The starting design is an antibody Fv set against a globin domain-containing protein from Digenea. Binding effects here are predictions made by computation, as are the structures, and neither has been measured.

Target sequence: MRMEQRKHSSLLSELENILSTNDKKIRVGKEIFRQLLIKNPHYMKMYKPLQSVTLPQALNLDYLTKMAICYVDNIMKIVRNFNEEEKLQETVKYLAAIHTNRGLTVAHFVSILPIFTDTIVSYMEIDDNKESMQFILSTVFPMIGKRL

Starting design: VH: QVQLVESGGGVVRPGRSLRLSCAASGFTFSDYNMNWVRQAPGKGLEWVAYIMNKYGLTYYRDSVKGRFTISRDDSKNTLYLQMNSLRTEDTAVYYCARQVEGLDSSGDYQYYIDVWGLGTTVTVSS VL: DIVMTQSPLSLSVTPGEPASISCRSSQSYIDLYGFNLLDWYLQKPGHSPQLLIYLVSNRYSGVPDRFSGSGSGTEYTLKISRVEAEDVGVYYCMQEKDFKFTFGQGTKLEIK

In silico complex, binder last:
């Protein structure tokens, strides 16, 4: 068990509330994407619908709305499976597979870690859950990157 | 030249097993994901199974899941399909096919099946 | 899983005339990076399939420029601007979603 069950249950409860509706998922996920692309503007070339638009234009695309939901749903999956070693490894392998052969490395996942962490915890109220979220992402993001 | 050669087909009764092999040559086999695709007599193409070169990930069409196992031996440049509990509806020509995935030299993403074998015939009949 | 439906299922064309083959998917799909993993394949009589078009509209190396692909959402089209005798065979669309692949049922192209 990678995390104490009380800490894990508390984090999952708060995170599920923060992401309880599609509108909430879109808001959080779009902010993650916005920060990612501001700090890494060359990543816009990796996403075909973004290759010919500006960042403000990108934030209004239906594509970006769908990807925002996808990103936060994958974060939820990571958190839900964190104490289930077999399920966690399957999640890590899947996430590596959808990012593979794109010129990305472990350095990429390490570099985006603060963006995901800081954005998500900015919506949280409970300090122990912010620490737990940081612990989970700092554990899992390098695991994904090392499989690339 | 890039080549895929299937073998191991034959005539068997329902409920029996067969193991198909696909020998790869002319390219670095361990760099590629691989597919099995089948075609029943007089019918269209039907995807069967997919294996990645990394992560130990395999995927199957629903009708073969639990009965078929795709595998690879990179040291022998060989793809396999273990077919158990065969049914008459599994009768087909089975093709081995190479999956391309990744960036080309210009940085453009590529994703397609480019090289196919000639196929090996599996007949399941009572 | 995605279901791919082709039309027409059979097509008879006078040499030099255009041909158009449609493929409809049961749902709209693009991957995480916005790519639509839709291909077109030709199987000539007595041969293994061969790739014509990938990622909706890209011609594979060595495919003549009379072949073109287009589409978005759930509707895709393969066009042949001037059909030649060597184009006879069965045409398949295929789409990949979540590492599973689905072929259309095929369109047989014949010369009148």
């Amino acid at each position: 068990m990678r995390m104490e069950q009380r800490k894990h249950s508390s984090l999952l409860s708060e995170l599920e509330n923060i992401l309880s509706t599609n509108d909430k998922k879109i808001r959080v996920g779009k902010e993650i994407f916005r920060q990612l692309l501001i700090k890494n503007p060359h990543y816009m070339k990796m996403y075909k619908p973004l290759q010919s638009v500006t960042l403000p234009q990108a934030l209004n695309l239906d594509y970006l709305t769908k990807m925002a939901i996808c990103y936060v749903d994958n974060i939820m999956k990571i958190v839900r499976n964190f104490n289930e070693e077999e399920k966690l490894q399957e999640t890590v392998k899947y996430l590596a597979a959808i990012h593979t052969n794109r010129g990305l490395t472990v350095a990429h996942f390490v570099s985006i870690l603060p963006i995901f962490t800081d954005t998500i915890v900015s919506y949280m109220e409970i300090d122990d859950n912010k620490e737990s979220m940081q612990f989970i992402l700092s554990t899992v993001f390098p695991m994904i990157g090392k499989r690339l | 030249q890039v080549q895929l050669v299937e073998s191991g087909g034959g005539v068997v009764r329902p409920g029996r097993s067969l193991r198909l092999s696909c020998a790869a040559s002319g390219f670095t086999f361990s760099d590629y994901n691989m597919n099995w695709v089948r075609q029943a007599p007089g019918k269209g193409l039907e995807w069967v199974a997919y294996i990645m070169n990394k992560y130990g990930l395999t995927y199957y069409r629903d009708s073969v899941k639990g009965r078929f196992t795709i595998s690879r031996d990179d040291s022998k440049n060989t793809l396999y399909l273990q077919m158990n509990s065969l049914r008459t509806e599994d009768t087909a020509v089975y093709y081995c096919a190479r999956q391309v995935e990744g960036l080309d030299s210009s940085g453009d993403y590529q994703y397609y099946i480019d090289v196919w074998g000639l196929g090996t015939t599996v007949t399941v009949s009572s | 899983d995605i279901v791919m439906t082709q039309s027409p299922l059979s097509l008879s064309v006078t040499p030099g005339e255009p041909a158009s083959i449609s493929c409809r998917s049961s749902q709209s799909y693009i991957d995480l990076y916005g790519f639509n993993l839709l291909d077109w394949y030709l199987q000539k009589p007595g041969h293994s399939p061969q790739l014509l078009i990938y990622l909706v509209s890209n011609r594979y190396s060595g495919v003549p420029d009379r072949f073109s692909g287009s589409g978005s959402g759930t509707e895709y089209t393969l066009k042949i601007s001037r059909v030649e005798a060597e184009d006879v065979g069965v045409y398949y669309c295929m789409q990949e979603k979540d590492f599973k692949f689905t072929f259309g049922q095929g369109t047989k192209l014949e010369i009148k």

Numbering runs sequentially along each chain and follows no antibody scheme. Binder residues are marked heavy or light, and all others belong to the target.

On the heavy side, CDR-H2 lies along a target helix. Heavy M52 rests on A97 and heavy L57 on K93, while heavy Y55 covers K93, A96 and A97 and hydrogen bonds to T100 and the backbone of R147. Light F99, in CDR-L3, meets the same helix. CDR-L1 spreads more widely, with light I30 and L32 against Y63 and light Y33 and F35 at K48. Both chains converge on R102, a target loop residue touched by heavy L103 and Y109 and by light D31 and Y33. Each mutant is made from and compared with the template, meaning the best design so far.

Light D31I replaces the CDR-L1 aspartate that forms a salt bridge with target R102. The mutant ranks lower than the template, and its position on the target is uncertain. Isoleucine has no charge to offer an arginine, so the lost ion pair is the likely cost.

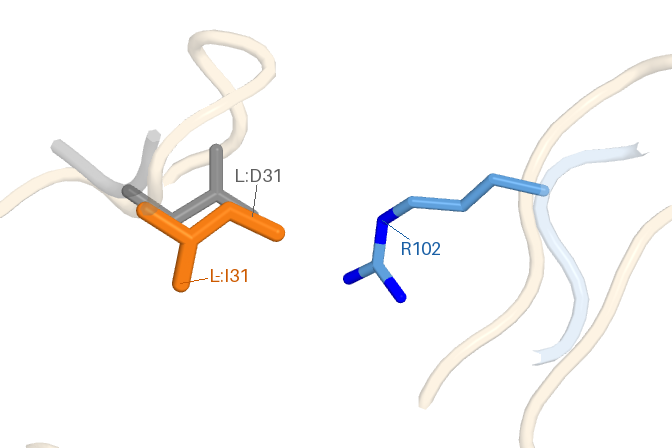
Light D31I beside target R102, with the old side chain in gray, the new one in orange and the target in blue. Here and below, any dashes link polar atoms that lie close in one sampled model; the text counts only contacts that most of the models share.

Heavy K54Y puts an aromatic ring in CDR-H2, where the lysine only grazes T100, R147 and L148. It is computed to be strongly unfavorable. No reliable complex emerges, and such faint original contacts don't explain so large a drop. Perhaps the site accommodates a flexible, charged chain more easily than a rigid ring.

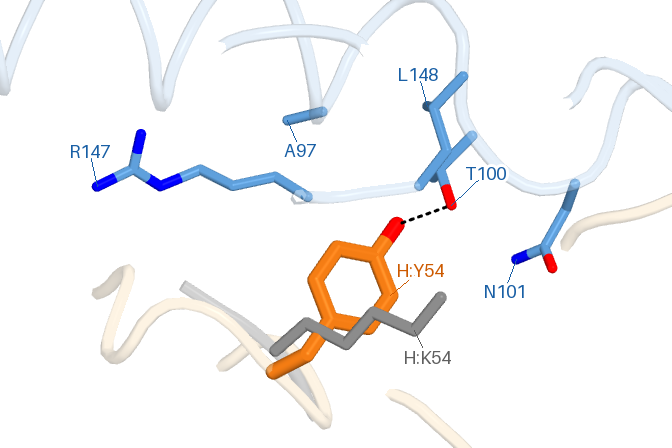
Heavy K54Y with target A97, T100, N101, R147 and L148.

In CDR-H3, heavy L103I swaps a leucine lying against R102 for its isomer. This ranks lower, with no dependable placement to inspect. Since size and hydrophobicity hardly change, shape is the probable issue: isoleucine branches closer to the backbone and may fit less well along the arginine.

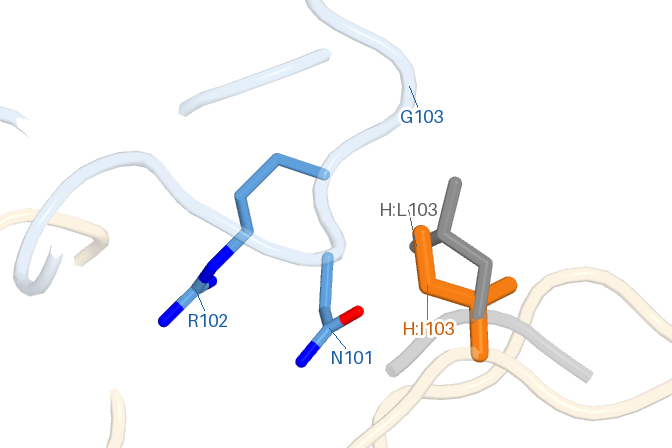
Heavy L103I next to target N101, R102 and G103.

Heavy Y109P removes another CDR-H3 contact with R102, this time a tyrosine ring. The change is computed to be unfavorable, and the new interface can't be modelled with confidence. Proline lacks the broad face that an aromatic ring offers an arginine, and it may also constrain the loop.

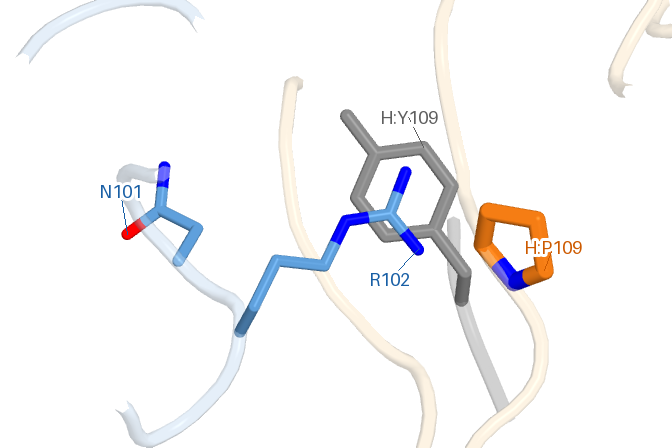
Heavy Y109P with target N101 and R102.

Heavy M52W enlarges the CDR-H2 methionine that rests on A97. The template ranks above this mutant, whose docking remains unsettled. An alanine leaves its partner close to the helix backbone, where a bulky, rigid indole may be harder to fit than methionine.

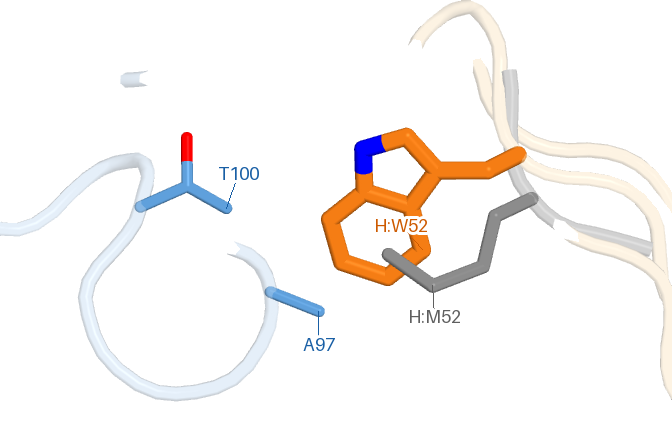
Heavy M52W facing target A97 and T100.

Heavy Y109S trades the ring against R102 for a small side chain that still has a hydroxyl. It ranks far lower. There is no trustworthy geometry for it, but the result suggests that a hydroxyl cannot stand in for tyrosine's reach and packing surface.

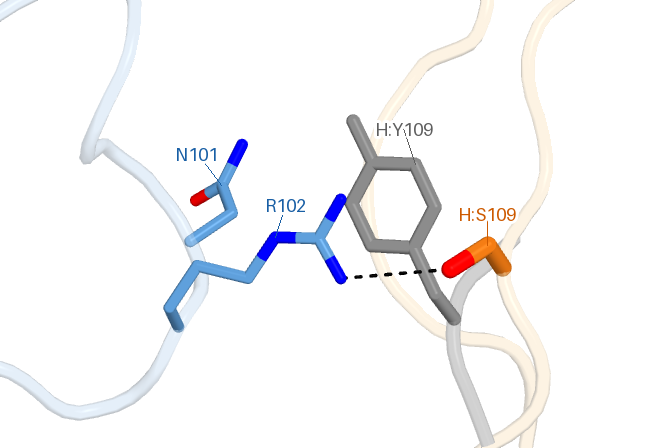
Heavy Y109S beside target N101 and R102.

Light Y33F deletes just the hydroxyl from a CDR-L1 tyrosine that nestles among M46, Y47, H99 and R102 and shares a backbone-to-backbone hydrogen bond with K48. The computed effect is very unfavorable, and the mutant has no well-defined placement. Phenylalanine could in principle keep both the packing and the backbone bond, so those contacts don't account for the loss. The hydroxyl itself seems to matter in this partly polar site.

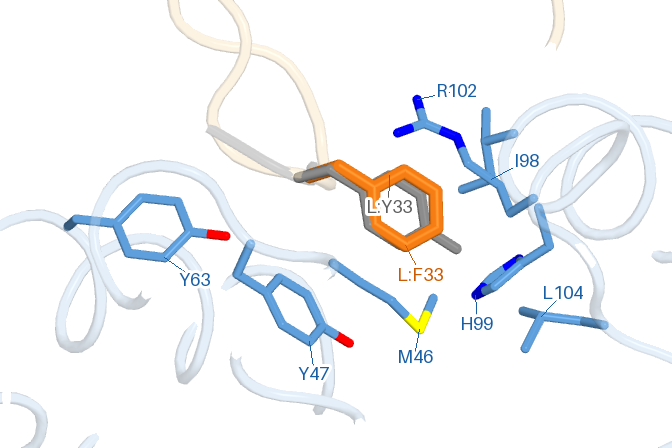
Light Y33F laid onto the template's pose, among target M46, Y47, Y63, I98, H99, R102 and L104.

Heavy Y109D offers R102 a negative charge in place of the tyrosine's packing. This mutant falls far below the template in rank. Its contacts can't be assigned reliably, but a short carboxylate is apparently a poor substitute for the ring, even beside an arginine.

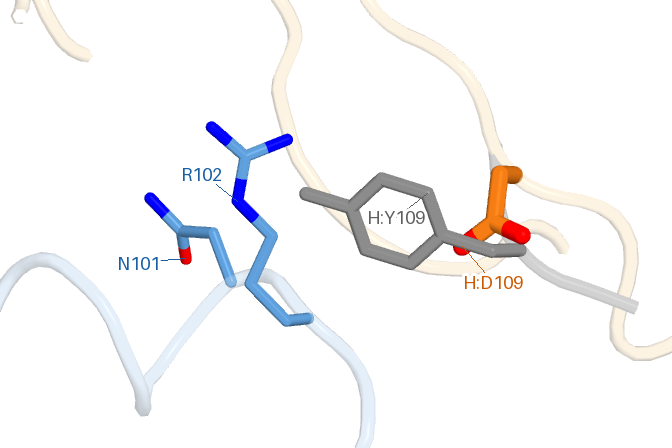
Heavy Y109D near target N101 and R102.

Light F99L changes the CDR-L3 phenylalanine that sits on Y94, A97 and I98 to a smaller aliphatic residue. It is computed to be highly unfavorable and yields no convincing bound arrangement. Leucine probably covers this hydrophobic stretch of helix less fully, and it gives up aromatic contact with Y94.

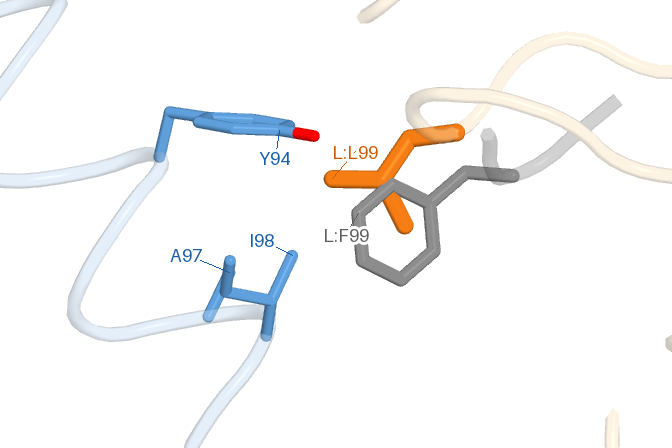
Light F99L against target Y94, A97 and I98.

Light F35Y adds a hydroxyl to the CDR-L1 ring that leans on K48. The mutant ranks far higher and becomes the template. The tyrosine keeps the K48 contact, and nearby light Y33 gains a hydrogen bond to H99. The new hydroxyl has no evident bonding partner on the target, so the benefit may be indirect, through a better-seated loop. That reading would also fit the sensitivity of light Y33 to losing its hydroxyl.

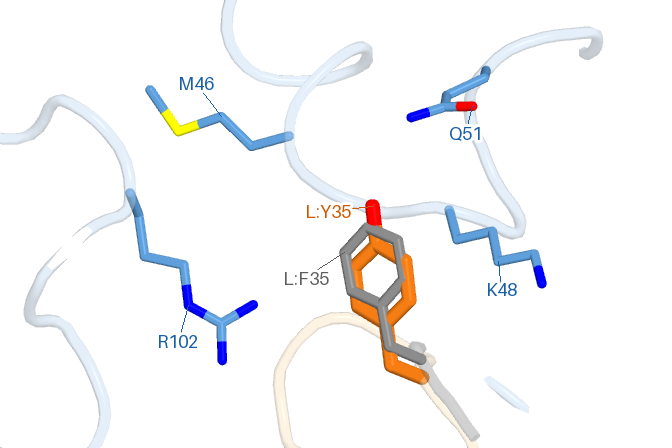
Light F35Y with target M46, K48, Q51 and R102.

Heavy E101S shortens a CDR-H3 glutamate that makes only glancing contact with A97, T100 and N101. This is computed to be favorable, and it joins light F35Y in the template. The serine hydrogen bonds to target N101 through both backbone and side chain, although light F99 loses contact with Y94. A small, neutral side chain plausibly lets the loop approach closely without bringing an unpaired charge into the interface.

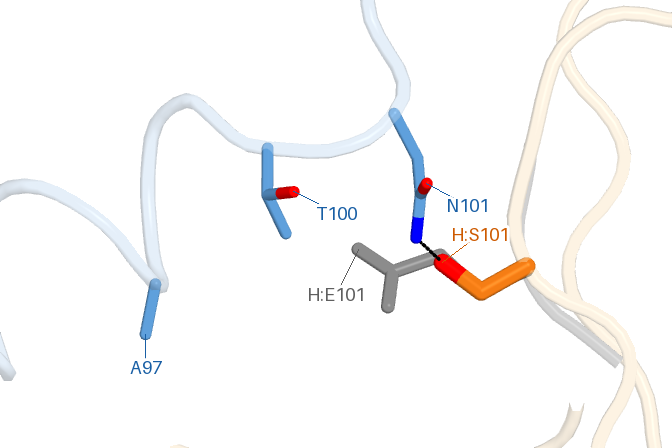
Heavy E101S alongside target A97, T100 and N101.

Light D31Y substitutes an aromatic ring for the aspartate paired with R102. It ranks much lower than the updated template, and the prediction does not settle on a complex. Both isoleucine and tyrosine remove the charge here, which points to the salt bridge as the feature to preserve. Tyrosine's bulk may add crowding.

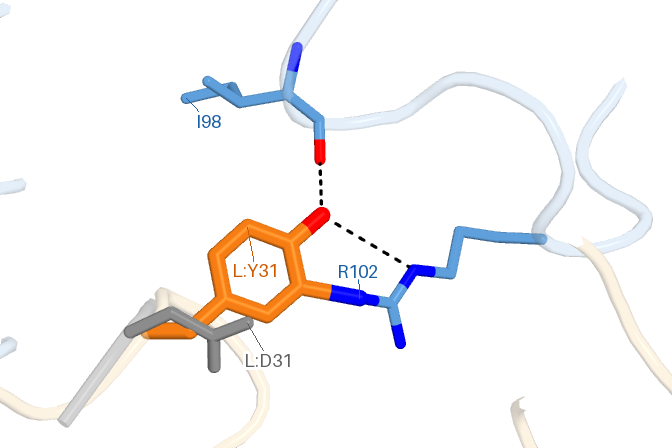
Light D31Y near target I98 and R102.

Heavy M52H places a compact polar ring where methionine contacts A97. The ranking is essentially unchanged, so the template keeps methionine. Histidine only brushes A97 and T100. Elsewhere, light D98 gains a hydrogen bond to Y94 and light F99 touches Y94 again, while heavy S101 loses its side-chain bond to N101. These shifts may cancel out. Taken with the tryptophan result, this suggests that the position tolerates polarity better than bulk.

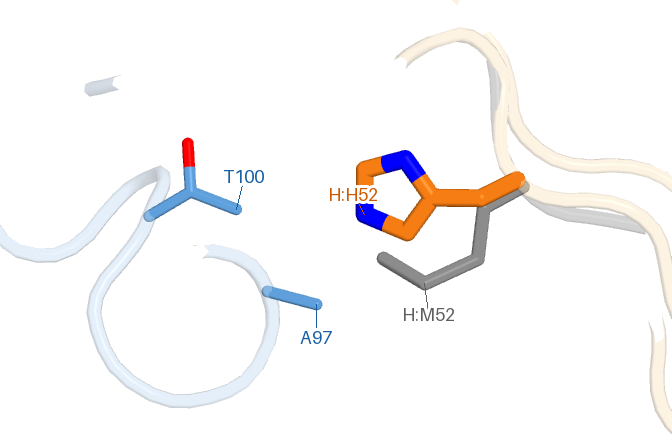
Heavy M52H facing target A97 and T100.

Heavy Y111A trims a CDR-H3 tyrosine that has no persistent contact with the target. The mutant ranks higher, and the mutation is carried forward. Alanine makes no lasting contact either, but heavy D108 gains a hydrogen bond to Q51 and light F99 recovers its packing on Y94. Removing the ring may let the neighboring loops settle differently, though the contacts don't reveal how.

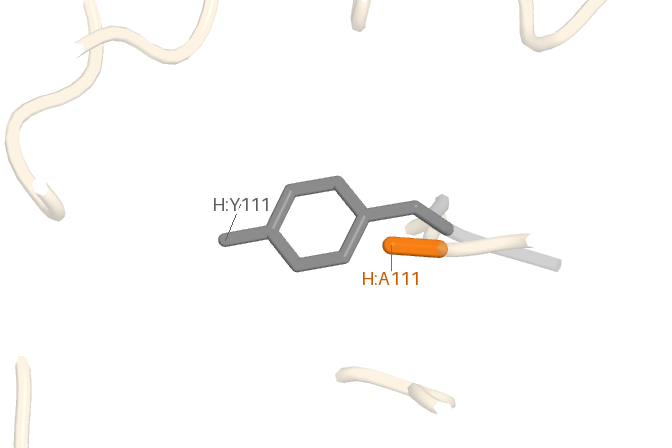
Heavy Y111A, with no target residue close enough to be drawn.

Heavy Y109E puts a longer acid than aspartate in place of the tyrosine, which in this template lies against both N101 and R102. The result is computed to be strongly unfavorable. Glutamate does form a salt bridge with R102. In addition, heavy D108 pairs with K48, light L32 touches H99, and light Y33 bonds to the backbone of I98. However, heavy S101 loses its hydrogen bonds to N101, and heavy Y55 loses its bond to the R147 backbone. The ring probably supports a heavy-chain fit that the new ion pairs cannot make up for, consistent with proline, serine and aspartate all ranking lower here.

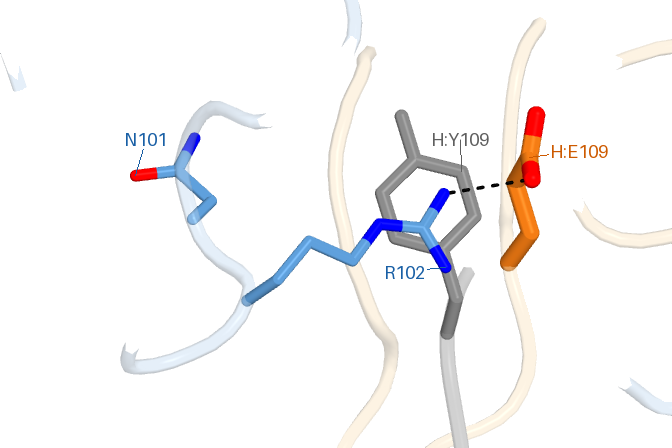
Heavy Y109E with target N101 and R102.

The best design overall is light F35Y + heavy E101S + heavy Y111A. It ranks far higher than the start, and its interface is predicted with confidence.

Final design: VH: QVQLVESGGGVVRPGRSLRLSCAASGFTFSDYNMNWVRQAPGKGLEWVAYIMNKYGLTYYRDSVKGRFTISRDDSKNTLYLQMNSLRTEDTAVYYCARQVSGLDSSGDYQAYIDVWGLGTTVTVSS VL: DIVMTQSPLSLSVTPGEPASISCRSSQSYIDLYGYNLLDWYLQKPGHSPQLLIYLVSNRYSGVPDRFSGSGSGTEYTLKISRVEAEDVGVYYCMQEKDFKFTFGQGTKLEIK

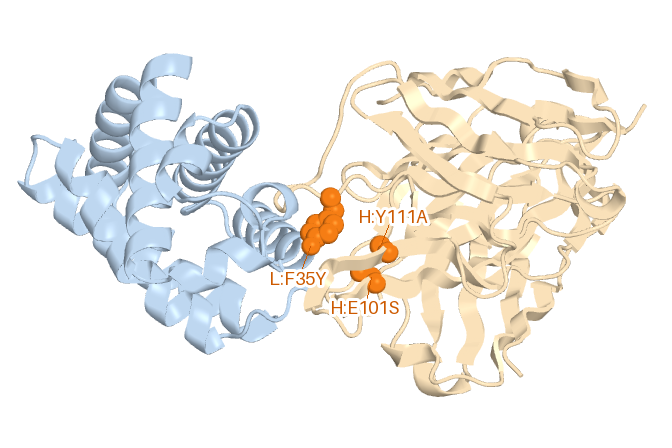
The whole final complex, with the target in pale blue, the binder in pale orange and the side chains that differ from the start as orange spheres.

For this target, the predictions favor surrounding R102 with complementary side chains: an acid at light 31 for its charge, and leucine at heavy 103 and tyrosine at heavy 109 for packing. Next door, target N101 suits a small hydrogen-bonding residue such as serine at heavy 101. Tyrosines are preferred at light 33, against M46, Y47 and H99, and at light 35, against K48. The helical patch of Y94, A97 and I98 favors phenylalanine over leucine at light 99. Heavy Y55 and light L32 also contribute modelled contacts, though no mutant tests them.

Away from direct contact, alanine is favored over tyrosine at heavy 111. The predictions argue against large rings at heavy 52 and 54, against removing the charge at light 31, and against trading the heavy 109 ring for a small or acidic residue, even one that makes a salt bridge. Conservative swaps need care too, since a missing hydroxyl at light 33 or a shifted branch at heavy 103 is enough to weaken predicted binding.